Residue swaps in a designed minibinder against a bacterial thiamine diphosphokinase

The target is thiamine diphosphokinase from a Chloroflexota bacterium, and the sequence shown may be one domain of it.

Target sequence: MQIVVALAGEIHDSGLVRSALNGAGLIVAADSGANRLRSLGILPHVVIGDLDSLQGDDLFNLKAVGVEFEPHPDPEQRTDGDVAIEYALKRGATSIIVVGLFGGPRYDHAVANLYLLTHPGLRQVPTWTVDGWTALTVLNGDGISQAHFHGQIGDYVTITAVSETVEGITTVGLKWPLANASFTRGLNEGTSNELINDRAMIQIASGTAFASHHFRSERLPTG

Starting binder sequence: RKLTEEEREEVIEEIKEEAKEDVKDEDDDDEVEVNVSPDEDDDGTVIMVMVKVGNKHSFFVYVN

In silico complex, binder last:
Amino acid sequence: MQIVVALAGEIHDSGLVRSALNGAGLIVAADSGANRLRSLGILPHVVIGDLDSLQGDDLFNLKAVGVEFEPHPDPEQRTDGDVAIEYALKRGATSIIVVGLFGGPRYDHAVANLYLLTHPGLRQVPTWTVDGWTALTVLNGDGISQAHFHGQIGDYVTITAVSETVEGITTVGLKWPLANASFTRGLNEGTSNELINDRAMIQIASGTAFASHHFRSERLPTG
Amino acid sequence: RKLTEEEREEVIEEIKEEAKEDVKDEDDDDEVEVNVSPDEDDDGTVIMVMVKVGNKHSFFVYVN
């Protein structure tokens, strides 16, 4: 079952985001992520956290249509996003898509949310974040270590080291190919590579990296 | 133009097969996990498929 986790950050509406939400077997909203989804006309199945972030009649209306509410079990120890990811795993997620990861005023939350993608329980679960026309995944040398991307010539692909080093980076189908390369965190050695055909592959041997695919907007449907 | 339901099902199956080929290796003992995120209600069709076999995954986005 594919599960969408909605965090409290901004959601830039797009066909990519809509496809993720419409295809979800379960939508879990962390905290005010329910408000973000409501702005898109989308109802979550479950809301994680306390109810203080919901506005006006939203709580009443959501309960009336059968939305489940799960209290945050330990709000002083864990974020709502952390709990939402673990709830998704408990519900048997075979893949996870996160929306609302960035875009709020709180940079500390945005950084914490990004690092949720490195949650140990996700090591063997395909996990993506999508916003607008950008998708980003996590690769682990001791977990899911290879990703295939499908898109169009000229789409941007970025590889970012999350661990201190990432080794054995090998790519196919990119303008600047890598063969058993090593990246060091903080040097930003893999930004804005490009597809040279309709697909690419990225593989790592050790460490943790983010890999992102940005779909070029001039070649996408209006919307 | 909007895809018919039959056309959309054909595209989904084609995408699934391509995504499976990305992650398929000579060891066929691995379990194939397929997740489909079709958009049924829009005027422009965006379909996403994720496939996982072992430590590999494929993320396929179809845009009509």
């Amino acid at each position: 079952m594919q599960i969408v986790v909605a965090l409290a950050g901004e959601i830039h509406d797009s066909g990519l985001v809509r496809s993720a939400l419409n295809g979800a077997g379960l939508i879990v909203a962390a905290d005010s992520g329910a408000n973000r989804l409501r702005s898109l006309g989308i109802l979550p199945h479950v809301v994680i956290g306390d109810l203080d972030s919901l506005q006006g009649d939203d709580l009443f209306n959501l309960k009336a249509v059968g939305v489940e509410f799960e209290p945050h079990p330990d709000p002083e120890q864990r974020t709502d996003g952390d709990v939402a990811i673990e709830y998704a795993l408990k519900r048997g997620a075979t893949s996870i898509i996160v929306v609302g990861l960035f875009g709020g005023p709180r940079y500390d939350h945005a950084v914490a949310n990004l690092y949720l993608l490195t949650h140990p329980g996700l090591r063997q679960v395909p996990t993506w974040t999508v916003d607008g026309w950008t998708a980003l995944t996590v690769l682990n040398g001791d977990g899911i270590s290879q990703a295939h991307f499908h898109g169009q010539i000229g789409d941007y692909v970025t590889i970012t080291a999350v661990s201190e080093t990432v080794e054995g980076i090998t790519t196919v189908g990119l303008k600047w190919p890598l063969a058993n390369a090593s990246f060091t965190r903080g040097l930003n050695e893999g930004t804005s590579n490009e597809l040279i055909n309709d697909r690419a592959m990225i593989q790592i041997a050790s460490g943790t990296a983010f890999a992102s695919h940005h779909f070029r907007s001039e070649r996408l449907p209006t919307g | 133009r909007k895809l018919t339901e039959e056309e959309r099902e054909e595209v989904i199956e084609e995408i699934k097969e391509e995504a499976k080929e990305d992650v398929k290796d000579e060891d066929d003992d691995d379990e194939v996990e397929v997740n489909v995120s079709p958009d049924e209600d829009d005027d422009g069709t965006v379909i996403m498929v994720m496939v996982k076999v072992g430590n590999k995954h494929s993320f396929f986005v179809y845009v009509n």

The structures and the outcomes described here are all computed, and no experiment stands behind any of them.

The first step is a K to L swap at binder position 56, on strand 3, and it is predicted to bind worse. In the starting design, K56 lies against the target's Q146. With L56 the model no longer places the side chain reliably, so no new contact can be read. A plausible reason is that leucine, which is nonpolar, suits a polar glutamine less well than lysine does. The starting design remains the template.

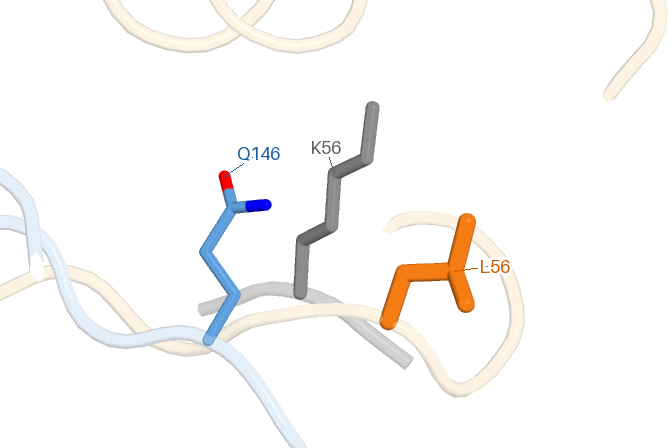
K to L at binder position 56, with the old side chain in gray, the new one in orange and the target's Q146 in blue. Throughout, dashed lines are the polar contacts of just the one model drawn; the text follows the consensus of the predictions, so the two can differ.

The next step moves one residue along the strand, with H to Q at position 57. This design ranks better and becomes the template. H57 packs against the target's P126, W128, T137, I144 and A147, while its backbone hydrogen bonds with Q146 and H148. Q57 keeps that backbone pairing and the packing on W128, I144 and A147. It gives up P126 but gains side-chain hydrogen bonds to W128 and T137. Those new polar contacts probably account for the gain, since glutamine's amide can hydrogen bond while its carbon chain still packs.

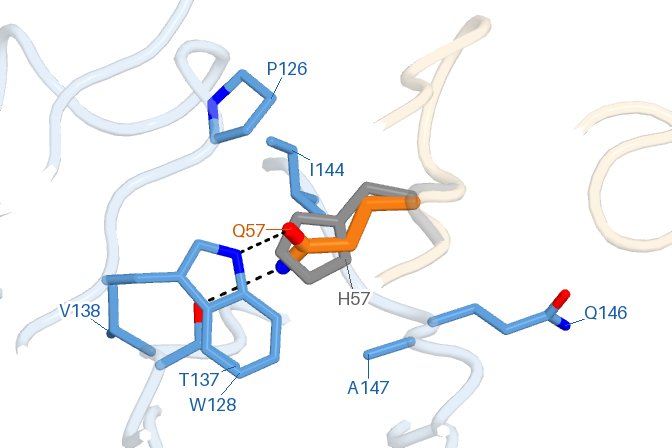
H to Q at binder position 57, beside the target's P126, W128, T137, V138, I144, Q146 and A147.

The third step makes two swaps, P to V at position 38 on strand 1 and S to V at position 58 on strand 3. The predicted effect of the pair is positive, and the template now carries both. P38 sits near the target's N22 with little contact, whereas V38 forms a backbone hydrogen bond to it. S58 only grazes H148 and H150, and V58 packs on H148. Elsewhere, binder E18 gains packing on H150 and R199, and D39 gains a hydrogen bond to N22. In exchange, V46 loses its packing on S19, and K52 loses a hydrogen bond to the backbone of Q124. Valine's larger nonpolar side chain may explain the better packing at position 58, but the two swaps are not tested apart.

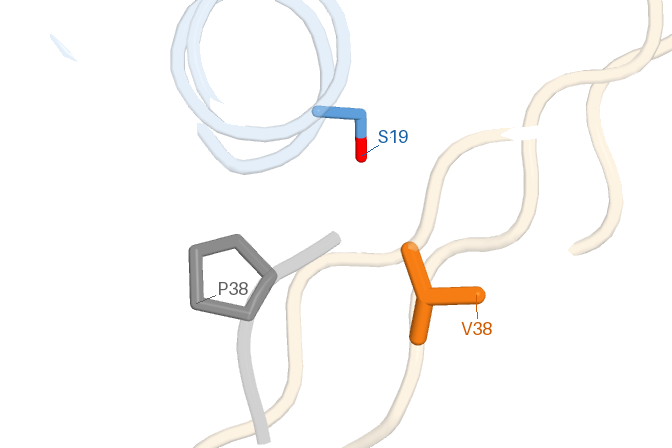
P to V at binder position 38, with the old binder laid onto the new pose, near the target's S19.

Step four, F to W at position 60 and V to M at position 63, both on strand 3, ranks level with the template, which stays as it was. W60 still packs on the target's H150, as F60 does. M63 keeps V63's contact with W133 but loses L220 and P221. Binder E18 also loses its packing on H150 and R199, along with its close approach to the like-charged D198. At position 60, one aromatic ring replaces another, which may be why that contact survives.

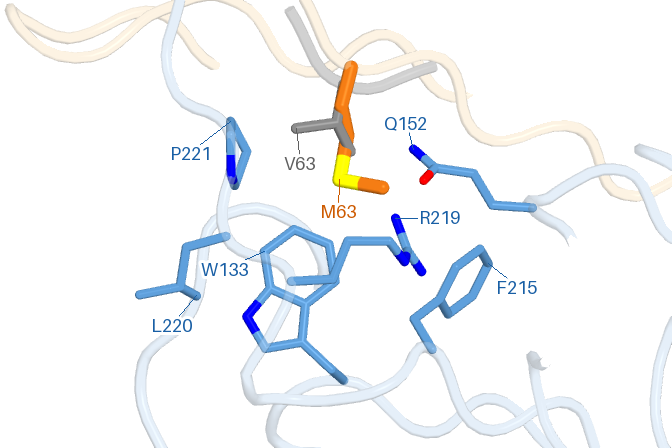
V to M at binder position 63, with the target's W133, Q152, F215, R219, L220 and P221.

D to M at position 39 on strand 1 and K to F at position 52 on strand 2 make up the fifth step. No real change is predicted, and neither swap is carried forward. D39 packs on the target's R18 and S19 and hydrogen bonds to N22; M39 keeps the packing and loses the hydrogen bond. F52 holds K52's contacts with P126 and I144 and adds Q124, while binder E33 comes to pack on T94. The extra reach of the phenylalanine may offset the polar contact lost at position 39.

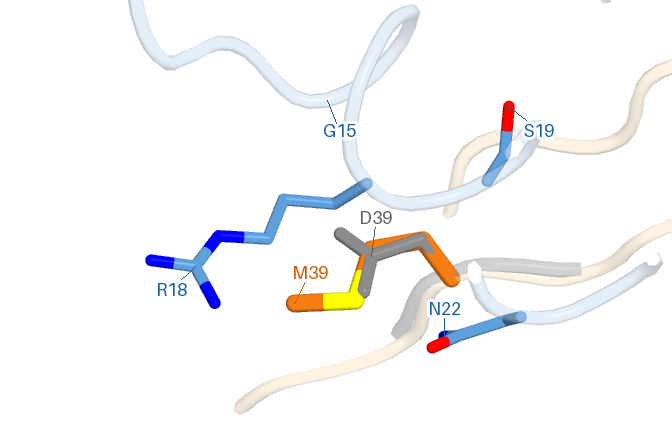
D to M at binder position 39, facing the target's G15, R18, S19 and N22.

Step six swaps D to S at position 22, on helix 1, and D to N at position 39. The design is predicted to bind about as well as the template, which is kept. D22 packs on the target's H148, hydrogen bonds to H150 and forms a salt bridge with R199. S22 retains only the packing, because serine carries no charge to pair with the arginine. N39 preserves all of D39's contacts with R18, S19 and N22. Binder E18 loses its packing on H150 but keeps its own salt bridge with R199, which may soften the loss at position 22.

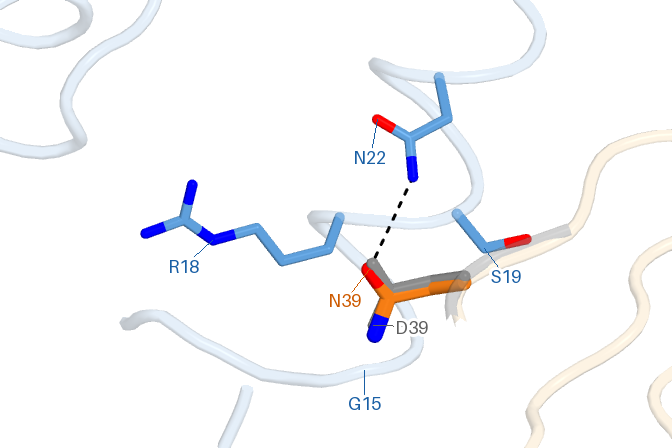
D to N at binder position 39, with the target's G15, R18, S19 and N22.

In step seven, K to S at position 56 is combined with Q to G at position 57. The result ranks far worse, so the template is unchanged. S56 still touches the target's Q146. G57, however, loses every side-chain contact Q57 had with W128, T137, I144 and A147, and its backbone pairing with H148 as well, leaving only the pairing with Q146. New contacts from binder N35 to the backbone of Q2, and from M50 to S95 and P126, do not make up for this. Glycine has no side chain to fill the space, a likely contributor, although the pair cannot be split.

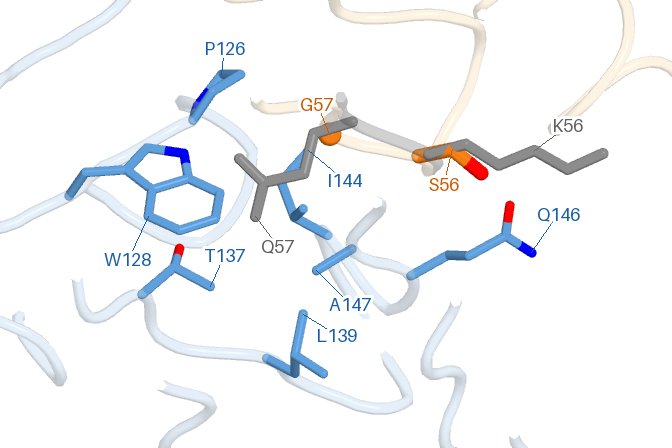
Q to G at position 57 and K to S at position 56 of the binder, near the target's P126, W128, T137, L139, I144, Q146 and A147.

Step eight brings G to Y at position 54, in a loop, and V to S at position 61, on strand 3. The predicted effect is strongly negative, and the template stands. G54 comes close only to the target's Q124, while V61 packs on L16 and F215. Neither Y54 nor S61 is placed reliably enough to describe. A small polar serine is a poor match for the nonpolar L16 and F215, but the tyrosine could equally be at fault.

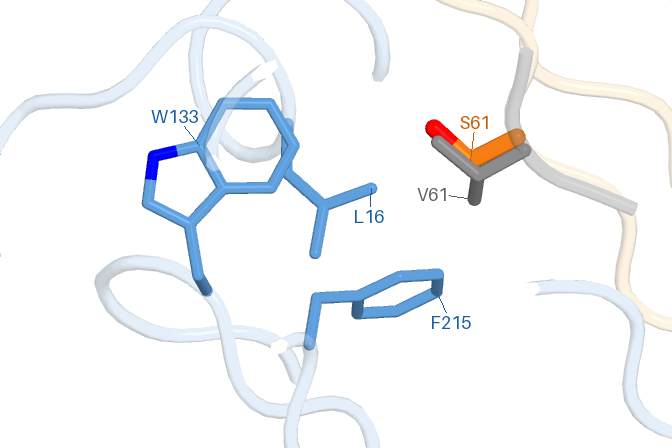
V to S at binder position 61, with the target's L16, W133 and F215.

Position 61 is changed alone in step nine, from V to P. This version ranks about even with the template and does not replace it. P61 keeps the packing on the target's F215 and loses L16. Further off, V38 loses its backbone hydrogen bond to N22, and V46 its packing on P221. Proline is still nonpolar, which may be enough to hold the contact with F215.

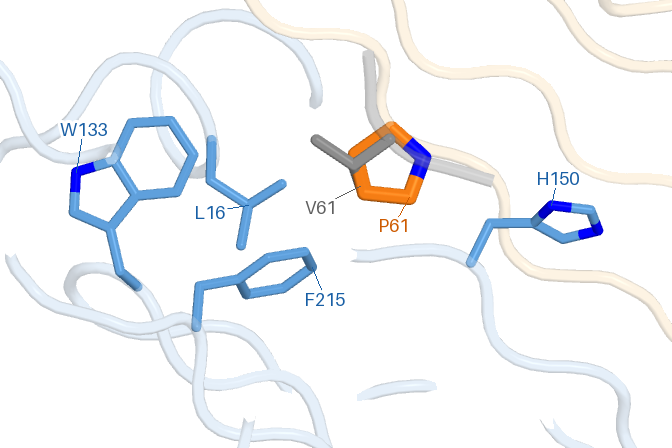
V to P at binder position 61, near the target's L16, W133, H150 and F215.

Step ten pairs D to E at position 22 with E to R at position 33, on strand 1. Predicted binding is essentially unchanged, and the template remains. E22 keeps D22's packing on the target's H148, its hydrogen bond to H150 and its salt bridge with R199, and adds packing on H150. R33 packs on T94, which E33 hardly reaches. Binder V23 also gains H148, while E18 loses its packing on H150 and R199. Glutamate has the same charge as aspartate, which fits the surviving salt bridge.

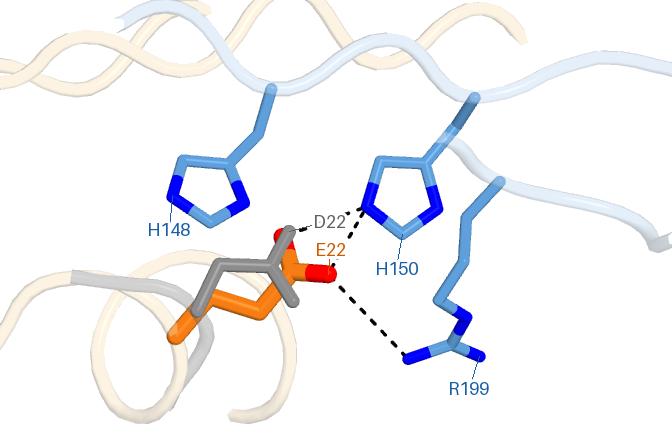
D to E at binder position 22, facing the target's H148, H150 and R199.

V to S at position 23 on helix 1 and N to I at position 55 in a loop form step eleven. Together they rank far worse and are dropped. V23 has only a light contact with the target's H148, and S23 has none that lasts. I55 keeps the backbone hydrogen bonds with S145 and Q146 but loses N55's side-chain hydrogen bond to S145, as isoleucine's side chain cannot form one. That loss may matter, though the serine is not ruled out as a cause. Binder E18, V38 and V46 also lose contacts with R199, N22 and P221 respectively.

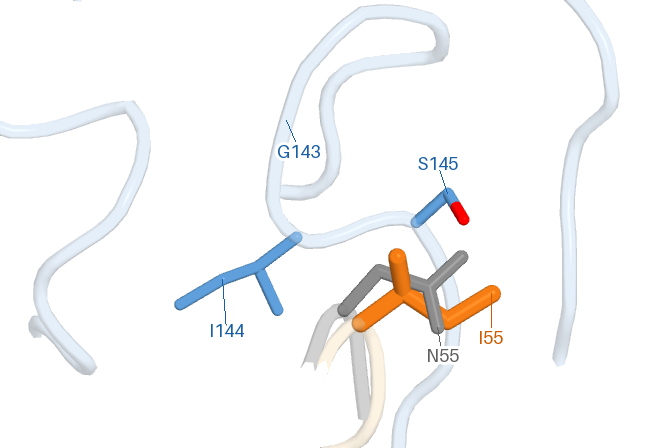
N to I at binder position 55, beside the target's G143, I144 and S145.

Step twelve changes V to D at position 23 and N to D at position 35, on strand 1. It is predicted to bind far worse, and the template is kept. D23 has no lasting contact with the target. D35, by contrast, keeps N35's packing on Q2 and hydrogen bond to S95, and adds hydrogen bonds to T94 and to the backbone of S95. Binder S37 gains one to Q2, while D22 loses its hydrogen bond to H150. The contacts do not explain so large a drop.

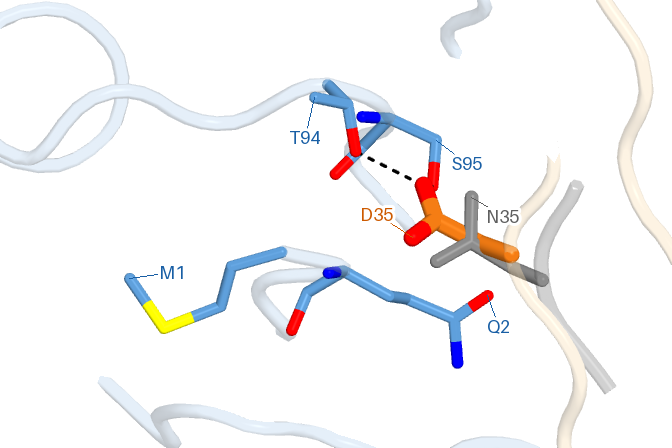
N to D at binder position 35, with the target's M1, Q2, T94 and S95.

Step thirteen combines N to I at position 35 with Q to A at position 57, and it ranks worse than the template, which carries on. I35 still packs on the target's Q2 but loses the hydrogen bond to S95. A57 keeps the backbone pairing with Q146 and H148 and loses all the side-chain contacts with W128, T137, I144 and A147. Both swaps remove polar side chains that hydrogen bond to the target, a probable reason for the decline, with no way to divide the blame.

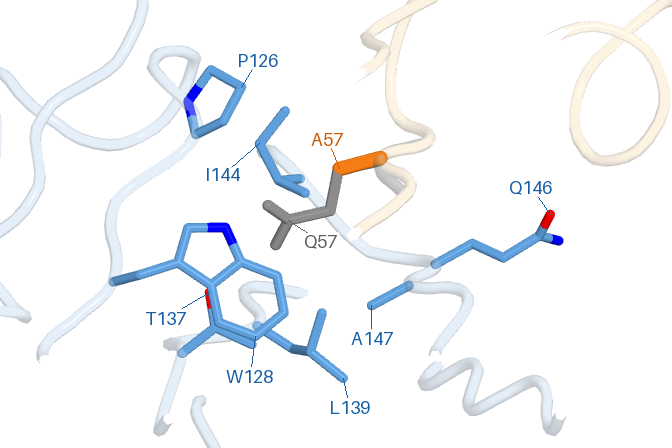
Q to A at binder position 57, near the target's P126, W128, T137, L139, I144, Q146 and A147.

Two strand 2 residues change in step fourteen, V to I at position 46 and M to V at position 50. The predicted effect is neutral, and the template is retained. I46 keeps the target's G15 and W133 but not P221. V50 exchanges M50's contacts with I97 and W128 for P126. Binder N35 trades its hydrogen bond to S95 for others to T94 and the backbone of Q2, and V38 loses its bond to N22. Each swap replaces one nonpolar side chain with another, which may be why little changes overall.

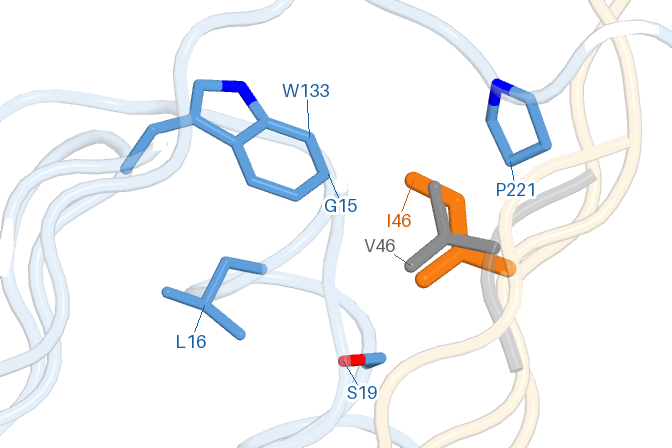
V to I at binder position 46, facing the target's G15, L16, S19, W133 and P221.

Step fifteen, E to I at position 33 and S to G at position 37, both on strand 1, is predicted to bind better. Both swaps enter the template. I33 packs on the target's T94, where E33 has little contact. G37 gives up S37's hydrogen bond to the backbone of S19 and stays only loosely near S19 and G23. Binder D39 gains packing on G15 but loses its hydrogen bond to N22, and V46 loses P221. The isoleucine's packing may help, yet R33 made a similar contact in step ten without a gain, so the cause remains open.

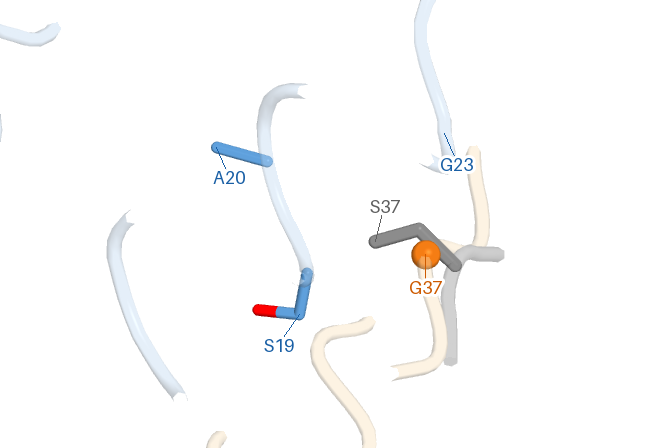
S to G at binder position 37, with the target's S19, A20 and G23.

Step sixteen swaps V to L at position 58 and F to G at position 60. The design ranks on a par with the template, which does not change. L58 packs on the target's H148 and also reaches H150, while G60 scarcely touches H150. Binder D22 loses its packing on H148 and its salt bridge with R199, but V23, M48 and F59 gain contacts with H148, L16 and F215 respectively. The larger leucine may partly cover for the missing phenylalanine.

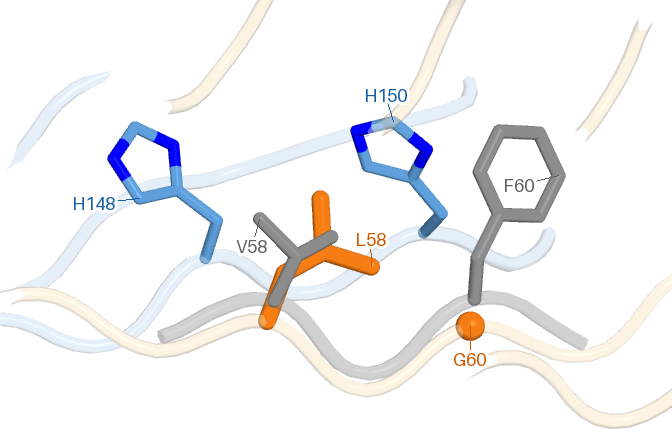
V to L at position 58 and F to G at position 60 of the binder, near the target's H148 and H150.

Step seventeen returns to strand 2, with M to L at position 48 and M to T at position 50. Predicted binding is again about the same, and the template holds. L48 keeps M48's packing on the target's A20 but loses S19 and I97. T50 drops M50's packing on I97 and W128 and is left with a faint contact with Q2. These losses would suggest a weaker design, so the contacts do not explain the level result.

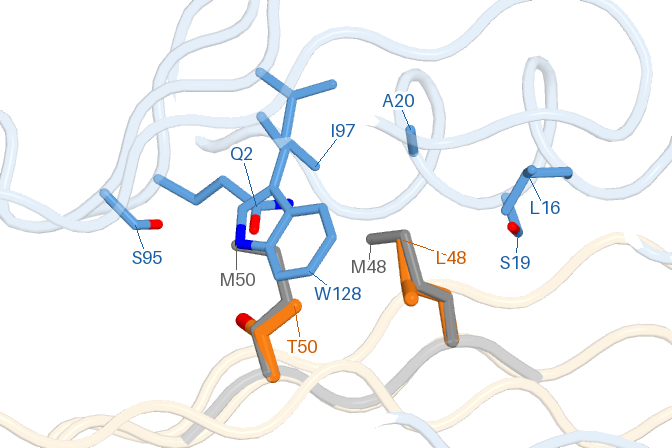
M to L at position 48 and M to T at position 50 of the binder, with the target's Q2, L16, S19, A20, S95, I97 and W128.

The best design is therefore the one from step fifteen, which carries Q57, V38, V58, I33 and G37. It is predicted to bind far better than the starting design.

Best binder sequence: RKLTEEEREEVIEEIKEEAKEDVKDEDDDDEVIVNVGVDEDDDGTVIMVMVKVGNKQVFFVYVN

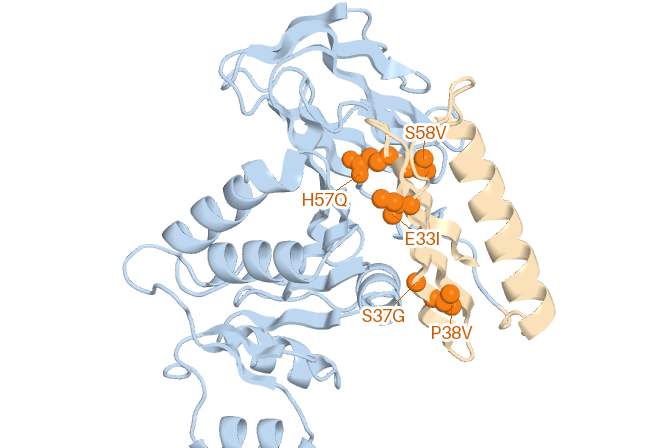
The whole complex of the best design, with the target in pale blue, the binder in pale orange and the side chains that differ from the start as orange spheres.

For this target, the predictions favor a binder whose strand 3 pairs with the target's edge at Q146, H148 and H150. The clearest preference is at position 57, where a side chain should both pack and hydrogen bond around W128 and T137. Glutamine outranks histidine there, and the designs with alanine or glycine, each tested alongside another swap, fall behind. Lysine is favored over leucine at position 56, next to Q146. Position 61 faces L16 and F215 and accepts valine or proline; serine is best avoided, though its only trial included a second swap. Position 58 suits a nonpolar valine or leucine against H148.

Asparagine looks worth keeping at positions 35 and 55, near S95 and S145, and valine at position 23, but every test of these came in a pair. On helix 1, acidic residues at positions 18 and 22 match the positive charge of R199, although serine at position 22 is tolerated in its pair. The pairs that include swaps at positions 39, 46, 48, 50, 52, 60 and 63 leave the ranking about level, so these sites appear more forgiving. Valine at position 38, and isoleucine at position 33 with glycine at position 37, belong to favored pairs, and their separate shares remain unknown.